Tuning a nanobody against the molybdopterin synthase catalytic subunit

A tryptophan on a beta strand is the most distinctive residue of the site explored here, on the molybdopterin synthase catalytic subunit of an unclassified Bacteroidota bacterium. The binder is a nanobody, with binding loops called CDR1, CDR2 and CDR3. All structures and outcomes come from computation, not from experiment.

Target sequence: MINKEILIQGSIKQELVSKVIAETNAGSIGAQSIFLGQVRNDILEGKKVLEIDYSAYEEMVKIEIDKIFAHIKSTYDDVQKVYIRHSVGKVKAGEHSLFVFVACGHRRQAFKAVEEIVDLIKEKLPVWKKEILDDGGHVWTEN

Starting nanobody: DVQLVESGGGLVQPGGSLRLSCAASESIFGGGPMAWYRQGPGEQRELVAVIMAGGRAFYADSVKGRFTISRDNAKNMVYLLMSNLRPEDTAVYYCNRFGSKPWGQGTQVTVSS

Folding the sequences together gives this model.
């Protein structure tokens, strides 16, 4: 019900999202909730962000994601499936870098769990961003 | 012009404390994640702690609760406060931006009775 390997090289493709939706068809499921994190063309220091190069401490990500899954499992009794992918490497503006999927019996916990999972990922996972600017420069930011 | 200068190492008894310092050039520090690593005799270099620009820190299990990483962004400095030191903490300690290849000379920490 929960994937163990969450890091993925490069952008998250729409085909992966569609596959997870289609595979999640058990009759006990009444709600699927999805968050897609997308890279924006933000203006930083007067320059436009063209892409983000994501880095992660992979061994620590495995530890922290296991804690997040345990917390979700203990907090939400209606969550039946969680699927998470986070990009590493370069992701262009307009492309997706975070995919969080939650399936529940009913909508209430589907909404709440997806929101909490995203918040915990951004708070706890050792992932950071090198924002590549249109002048060839960069700025480091936290996830 | 790229420099990583680790300092603060030395000989200490088990249970003692040391504070390591790292002066990094602006090009290395640059608001990125900074880390301390260590390499014991005949061992691979291992990650000890990482600190983000905003101060959030992550620690290897072997040092959690005993070591504290901190940074001063205005001075391009990174620190590692080591407490309750054990013989197995004996290593050369290196700082760097996480994922970066240029290493300094490191600073030797020896924990011996």
């Amino acid at each position: 019900m929960i994937n163990k390997e969450i890091l993925i090289q490069g952008s998250i493709k729409q085909e992966l999202v569609s596959k997870v939706i289609a595979e999640t068809n058990a009759g006990s499921i009444g709600a699927q909730s999805i968050f897609l994190g997308q890279v924006r063309n933000d203006i930083l220091e007067g320059k436009k962000v063209l892409e983000i190069d994501y880095s992660a401490y992979e061994e620590m990500v495995k530890i922290e994601i296991d804690k997040i899954f345990a917390h979700i499992k203990s907090t939400y009794d209606d969550v039946q499936k969680v699927y998470i992918r986070h990009s590493v490497g370069k992701v262009k503006a307009g492309e997706h870098s975070l995919f969080v999927f939650v399936a529940c019996g009913h909508r209430r916990q589907a909404f709440k769990a997806v929101e909490e999972i995203v918040d915990l990922i951004k708070e706890k996972l050792p992932v950071w961003k090198k924002e590549i600017l249109d002048d060839g420069g960069h700025v480091w930011t936290e996830n | 012009d790229v420099q990583l200068v680790e300092s603060g190492g030395g000989l200490v008894q088990p249970g003692g404390s040391l504070r390591l310092s790292c002066a990094a050039s602006e090009s290395i520090f640059g608001g990125g994640p900074m880390a301390w690593y260590r390499q014991g005799p005949g061992e691979q270099r291992e990650l000890v702690a990482v600190i983000m620009a905003g101060g959030r820190a992550f620690y290897a299990d072997s040092v959690k609760g005993r070591f504290t990483i901190s940074r001063d962004n205005a001075k391009n400095m990174v620190y590692l406060l080591m407490s309750n030191l054990r013989p197995e903490d004996t290593a050369v300690y290196y700082c760097n931006r996480f994922g970066s290849k240029p290493w300094g000379q490191g600073t030797q920490v020896t924990v011996s009775s």

Residues are numbered sequentially along each chain, not by an antibody scheme. Each trial mutates the incumbent, the best nanobody so far.

1. The starting nanobody has no reliable position on the target, so what happens with Pro33→Ile in CDR1 and Ala53→Val in CDR2? Computed binding goes down, and the start remains the incumbent. Both mutations add hydrophobic bulk, but the variant cannot be placed reliably either, leaving no contacts to explain the decline.

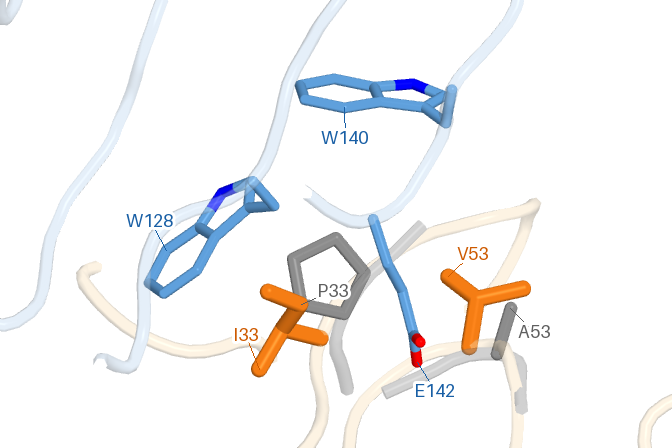
Pro33→Ile and Ala53→Val, with old side chains in gray, new ones in orange, and target Trp128, Trp140 and Glu142 in blue. Throughout, dashed lines are the polar contacts of just the one model drawn; only those that persist from model to model count as bonds in the text.

2. What if two loop glycines, neither with established contacts, gain side chains through Gly32→Gln and Gly54→Lys? Predicted affinity increases greatly, and this design becomes the incumbent. The nanobody now has a defined position: its Gln32 rests against target Trp140, while its Lys54 lies against target Glu142 and makes a backbone hydrogen bond to it. Replacing glycines may both stiffen the loops and add contact surface, though neither mutation can be credited alone.

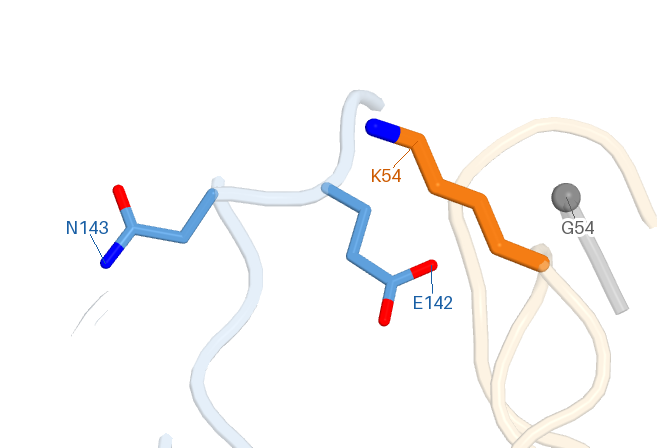
Gly54→Lys, with target Glu142 and Asn143.

3. Binder Phe98, in CDR3, lies against target Tyr57 and Trp128; what does the larger ring of Phe98→Trp do? The variant is less likely to bind, by the model, and is set aside. Trp98 hydrogen-bonds to target Ser55 and contacts Ser55, Ala56, Trp128 and Trp140, but the nanobody shifts. Binder Pro33 gains contact with target Trp140, and binder Val50 and Phe58 with target Trp128. Meanwhile Val50 leaves target Tyr57, binder Met52 leaves target Pro126, and binder Ala53 loses its backbone hydrogen bond to target Glu142. These losses probably outweigh the gains.

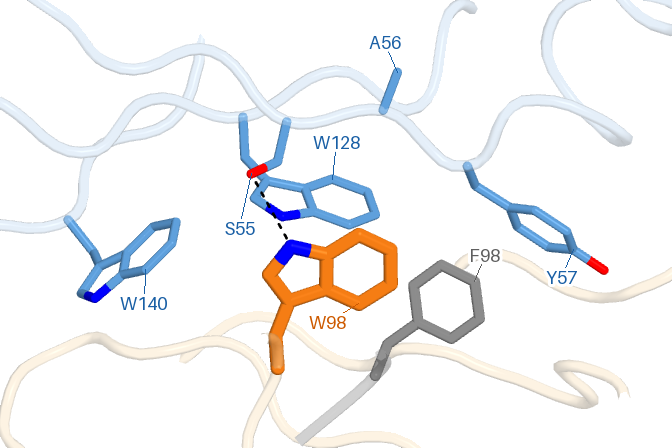
Phe98→Trp, with target Ser55, Ala56, Tyr57, Trp128 and Trp140.

4. Binder Gly31 grazes target Trp128, Trp140, Thr141 and Glu142, and binder Gln32 leans on Trp140; how do Gly31→Asn and Gln32→Thr fare? Computed binding drops sharply, and the incumbent stays. The variant has no dependable placement. Asparagine may crowd a spot where glycine fits, or threonine may be too short to reach the tryptophan.

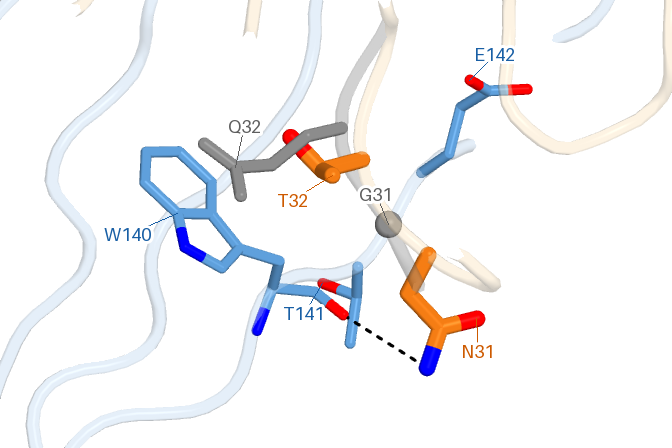
Gly31→Asn and Gln32→Thr, with target Trp140, Thr141 and Glu142.

5. What follows when Gln32→Tyr alone swaps the amide side chain beside target Trp140 for an aromatic one? A large decrease in predicted affinity follows, so Gln32 is kept. The model can no longer place the nanobody with confidence. Aromatic rings often pair well, but this position seems to suit the slimmer, more flexible glutamine.

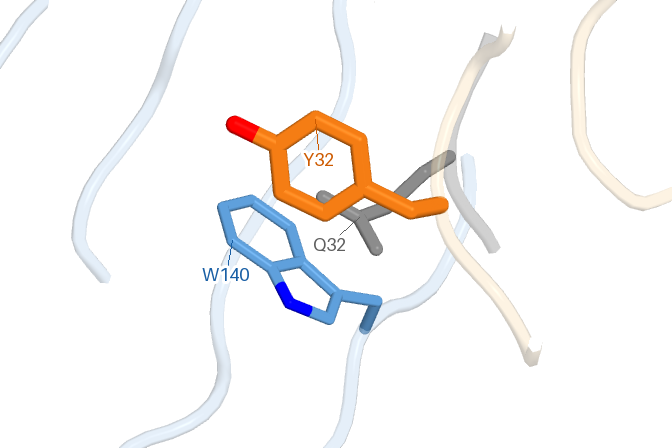
Gln32→Tyr, with target Trp140.

6. Binder Gly30 brushes target Trp140, and binder Phe98 meets target Tyr57 and Trp128. Binder Arg56 forms a salt bridge with target Glu64 and lies against target Lys124, hydrogen-bonding to its backbone despite their like charges. What comes of Gly30→Ala, Arg56→Lys and Phe98→Leu? By the model, binding becomes far less likely, and none is kept. No clear arrangement emerges. Even conservative swaps could matter here, since lysine lacks arginine's broad hydrogen-bonding group and leucine has no ring, but the effects cannot be separated.

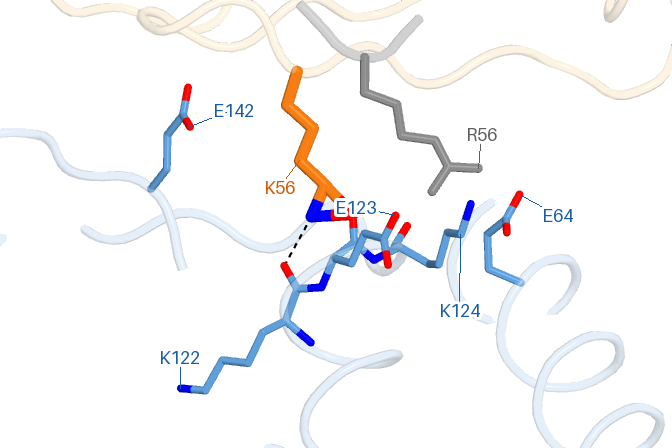
Arg56→Lys, with target Glu64, Lys122, Glu123, Lys124 and Glu142.

7. Binder Gln32 contacts target Trp140, binder Lys54 target Glu142, and binder Phe98 target Tyr57 and Trp128; how does the design respond to Gln32→Val, Lys54→Tyr and Phe98→Met? Predicted affinity falls steeply, leaving the incumbent in place. The nanobody's position becomes uncertain. Shorter reach at 32, loss of a positive charge near the glutamate and loss of the ring at 98 are all possible causes.

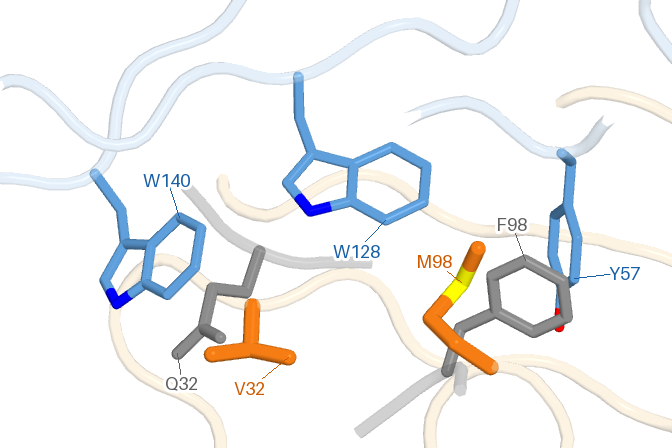
Phe98→Met and Gln32→Val, with target Tyr57, Trp128 and Trp140.

8. In CDR2, Phe58 sits against target Met60, Glu64 and Pro126, while its neighbors make no lasting target contact; what do Ala57→Pro, Phe58→Tyr and Tyr59→Ser bring? Computed binding goes up, and all three pass into the new incumbent. Tyr58 keeps the ring's contacts and adds a hydrogen bond to the backbone of target Lys124. Binder Ser59 grazes target Met60, binder Pro57 makes no lasting contact, and binder Lys54 gains a hydrogen bond to the backbone of target Asn143. The added hydroxyl at 58 is a plausible contributor, although proline may also steady the loop and no mutation is isolated.

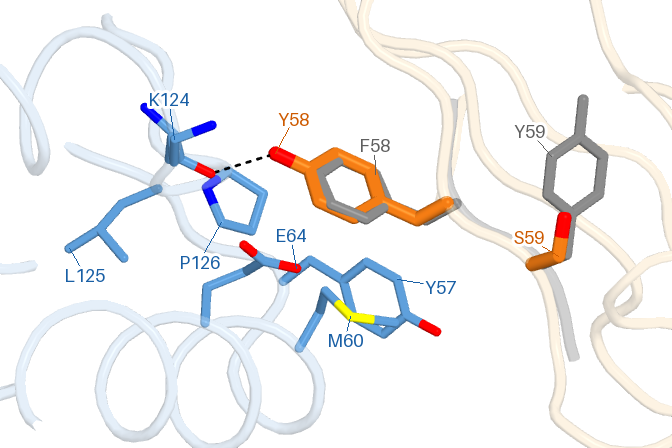
Phe58→Tyr and Tyr59→Ser, with target residues including Met60, Glu64, Lys124 and Pro126.

9. Binder Pro33 rests on target Trp128, and binder Met52 spans target Pro126, Trp128 and Glu142; what is the effect of Pro33→Tyr with Met52→His? The design is much less likely to bind, by the model, and is dropped. It settles into no reliable position. Compact proline and pliable methionine may fit around the tryptophan in a way that rigid aromatic rings cannot.

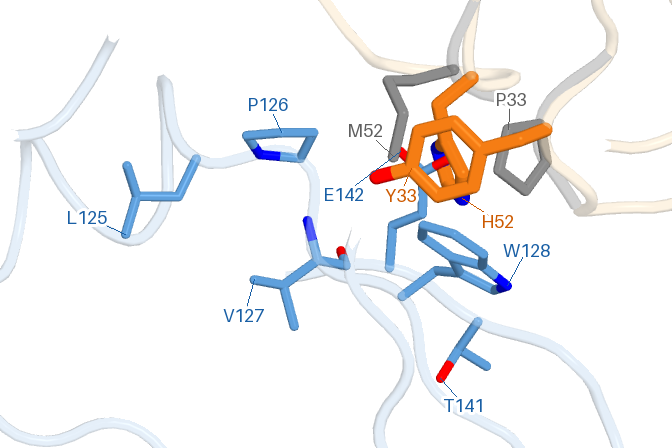
Met52→His and Pro33→Tyr, overlaid on the earlier design's pose, with target residues including Pro126, Trp128 and Glu142.

10. Binder Tyr58 touches target Met60, Glu64 and Pro126 and bonds to the backbone of target Lys124; what does Tyr58→Trp do alone? It sends computed binding far down, so tyrosine stays. With no trustworthy complex to inspect, the likely reasons are that the double ring is too bulky and lacks tyrosine's hydroxyl. The hydroxyl alone seems an incomplete explanation, since an earlier design docked with phenylalanine here.

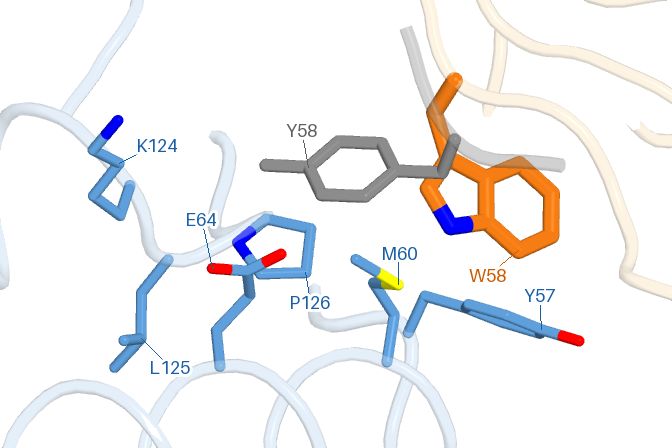
Tyr58→Trp, with target residues including Met60, Glu64, Lys124 and Pro126.

11. Binder Arg56 still lies against the like-charged target Lys124, though now without its salt bridge. Binder Met52 and Tyr58 both touch target Pro126, alongside their other partners. Where do Met52→Tyr, Arg56→Glu and Tyr58→Lys lead? Predicted affinity decreases greatly, and the incumbent holds. No convincing placement remains. Glutamate could in principle attract the target lysine, but any such benefit may be swamped by disturbed packing at 52 and 58.

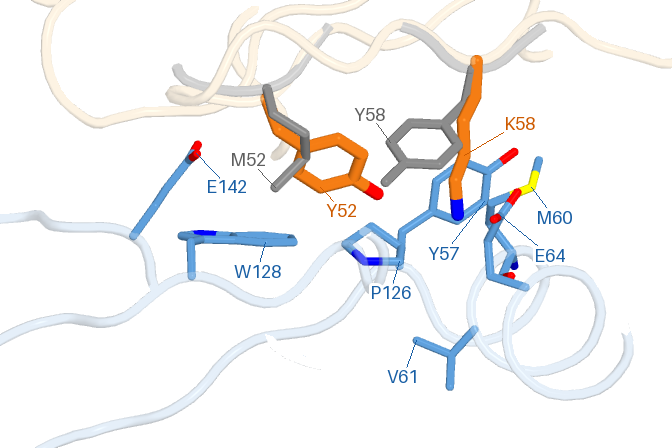
Tyr58→Lys and Met52→Tyr, overlaid on the earlier design's pose, with target residues including Met60, Glu64, Pro126 and Trp128.

12. With binder Gly30 skimming target Trp140 and binder Tyr58 set against target Met60, Glu64 and Pro126, how do Gly30→Ala and Tyr58→Thr turn out? The model makes binding far less likely, and both are discarded. The complex is no longer well defined. Threonine has a hydroxyl but probably cannot reach the backbone of target Lys124 or cover the same surface as a ring; the alanine may also contribute.

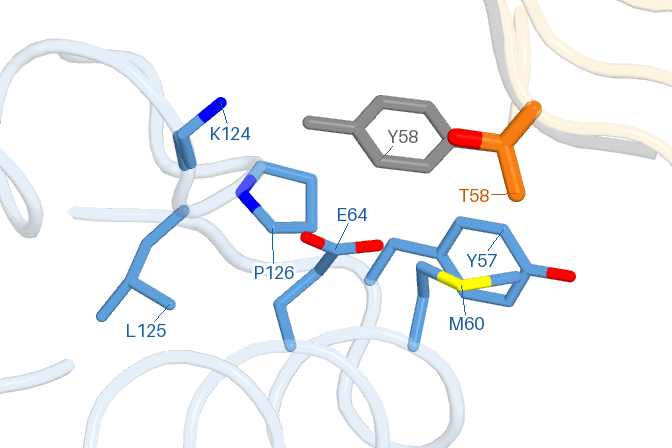
Tyr58→Thr, overlaid on the earlier design's pose, with target residues including Met60, Glu64, Lys124 and Pro126.

13. What happens when Pro33→Ser and Arg56→Lys replace the side chains touching target Trp128 and Lys124, respectively? Computed binding goes down heavily, and the incumbent is unchanged. The variant lacks a clear docking position. Serine may give up proline's rigidity and nonpolar surface, while lysine keeps arginine's charge but not its shape. Either could be responsible.

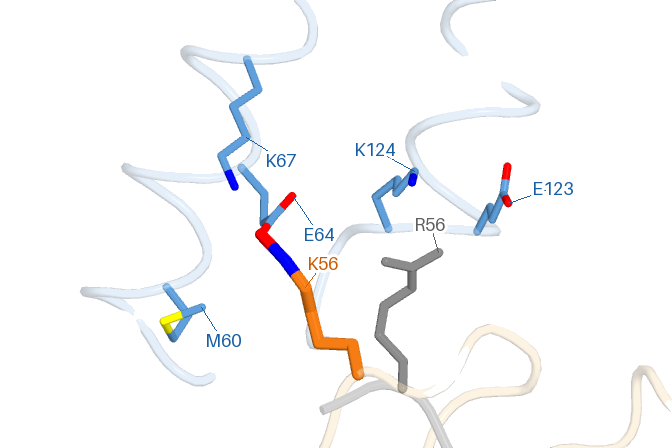
Arg56→Lys, with target Met60, Glu64, Lys67, Glu123 and Lys124.

14. Binder Gly31 and Gln32 lie by target Trp140, and binder Val50 touches target Tyr57; what results from Gly31→Trp, Gln32→Trp and Val50→Ile? There is a steep fall in predicted affinity, and none is carried forward. The model finds no secure fit. All three mutations add bulk, so crowding is a reasonable guess, consistent with the result for tyrosine at 32.

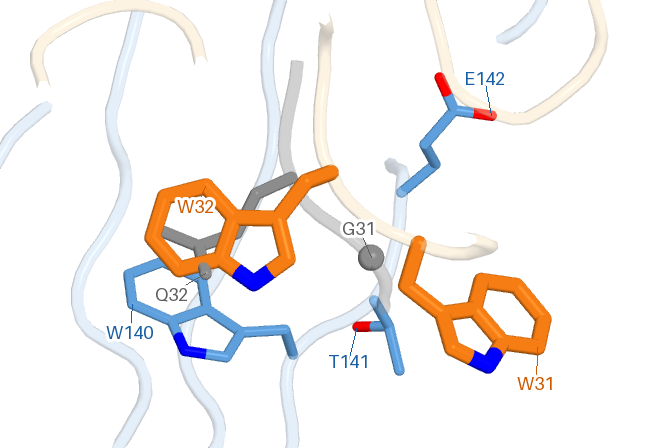
Gly31→Trp and Gln32→Trp, with target Trp140, Thr141 and Glu142.

15. Binder Phe98 still lies against target Tyr57 and Trp128; what does Phe98→Trp do in the present incumbent? Predicted affinity increases, and the mutation is kept. Trp98 retains both aromatic partners, probably covering them more fully. The same mutation lowered computed binding in trial 3, and the two backgrounds differ only at binder positions 57 to 59. Those changes may anchor CDR2 well enough for the larger ring to fit without displacing the nanobody.

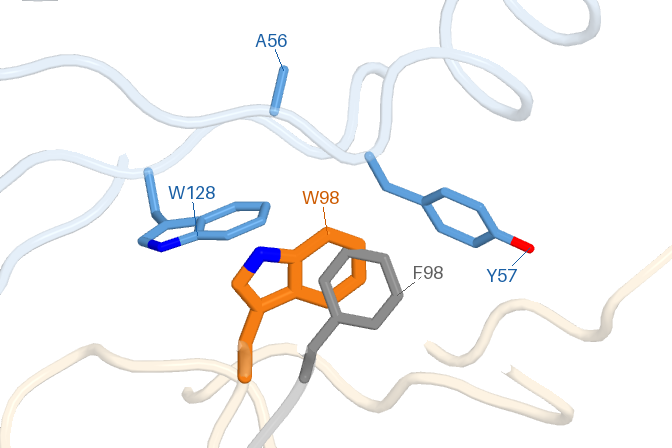
Phe98→Trp, with target Ala56, Tyr57 and Trp128.

The best design overall is that of trial 15, carrying Gly32→Gln, Gly54→Lys, Ala57→Pro, Phe58→Tyr, Tyr59→Ser and Phe98→Trp. Its interface is confidently modelled, and its predicted affinity is far above that of the start.

Final nanobody: DVQLVESGGGLVQPGGSLRLSCAASESIFGGQPMAWYRQGPGEQRELVAVIMAKGRPYSADSVKGRFTISRDNAKNMVYLLMSNLRPEDTAVYYCNRWGSKPWGQGTQVTVSS

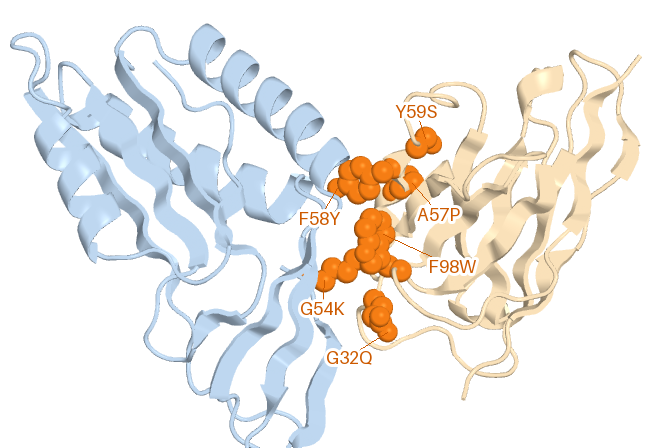
The whole final complex, with the target in pale blue, the binder in pale orange, and side chains that differ from the start as orange spheres.

On this target, the predictions favor a binder that covers the aromatic residues and adds hydrogen bonds around them. Target Tyr57 and Trp128 take an aromatic ring at binder position 98, with tryptophan preferred only alongside Pro57, Tyr58 and Ser59. Nonpolar binder residues support it: Leu47 and Val50 meet the target tyrosine, and Pro33 and Met52 the tryptophan. Binder position 58 suits tyrosine, which finally touches target Tyr57, Met60, Glu64 and Pro126 and bonds to the Lys124 backbone.

Long, flexible polar side chains are favored at binder positions 32 and 54. In the final model, Gln32 both contacts and hydrogen-bonds to target Trp140, while Lys54 and the backbone of binder Ala53 engage the target's Glu142 and Asn143 stretch. The predictions argue most directly against tyrosine at 32 and tryptophan at 58. They also discourage enlarging binder Gly30 or Gly31, replacing Pro33, Met52 or Arg56, and removing the ring at 58 or 98, though that evidence comes only from combined mutations.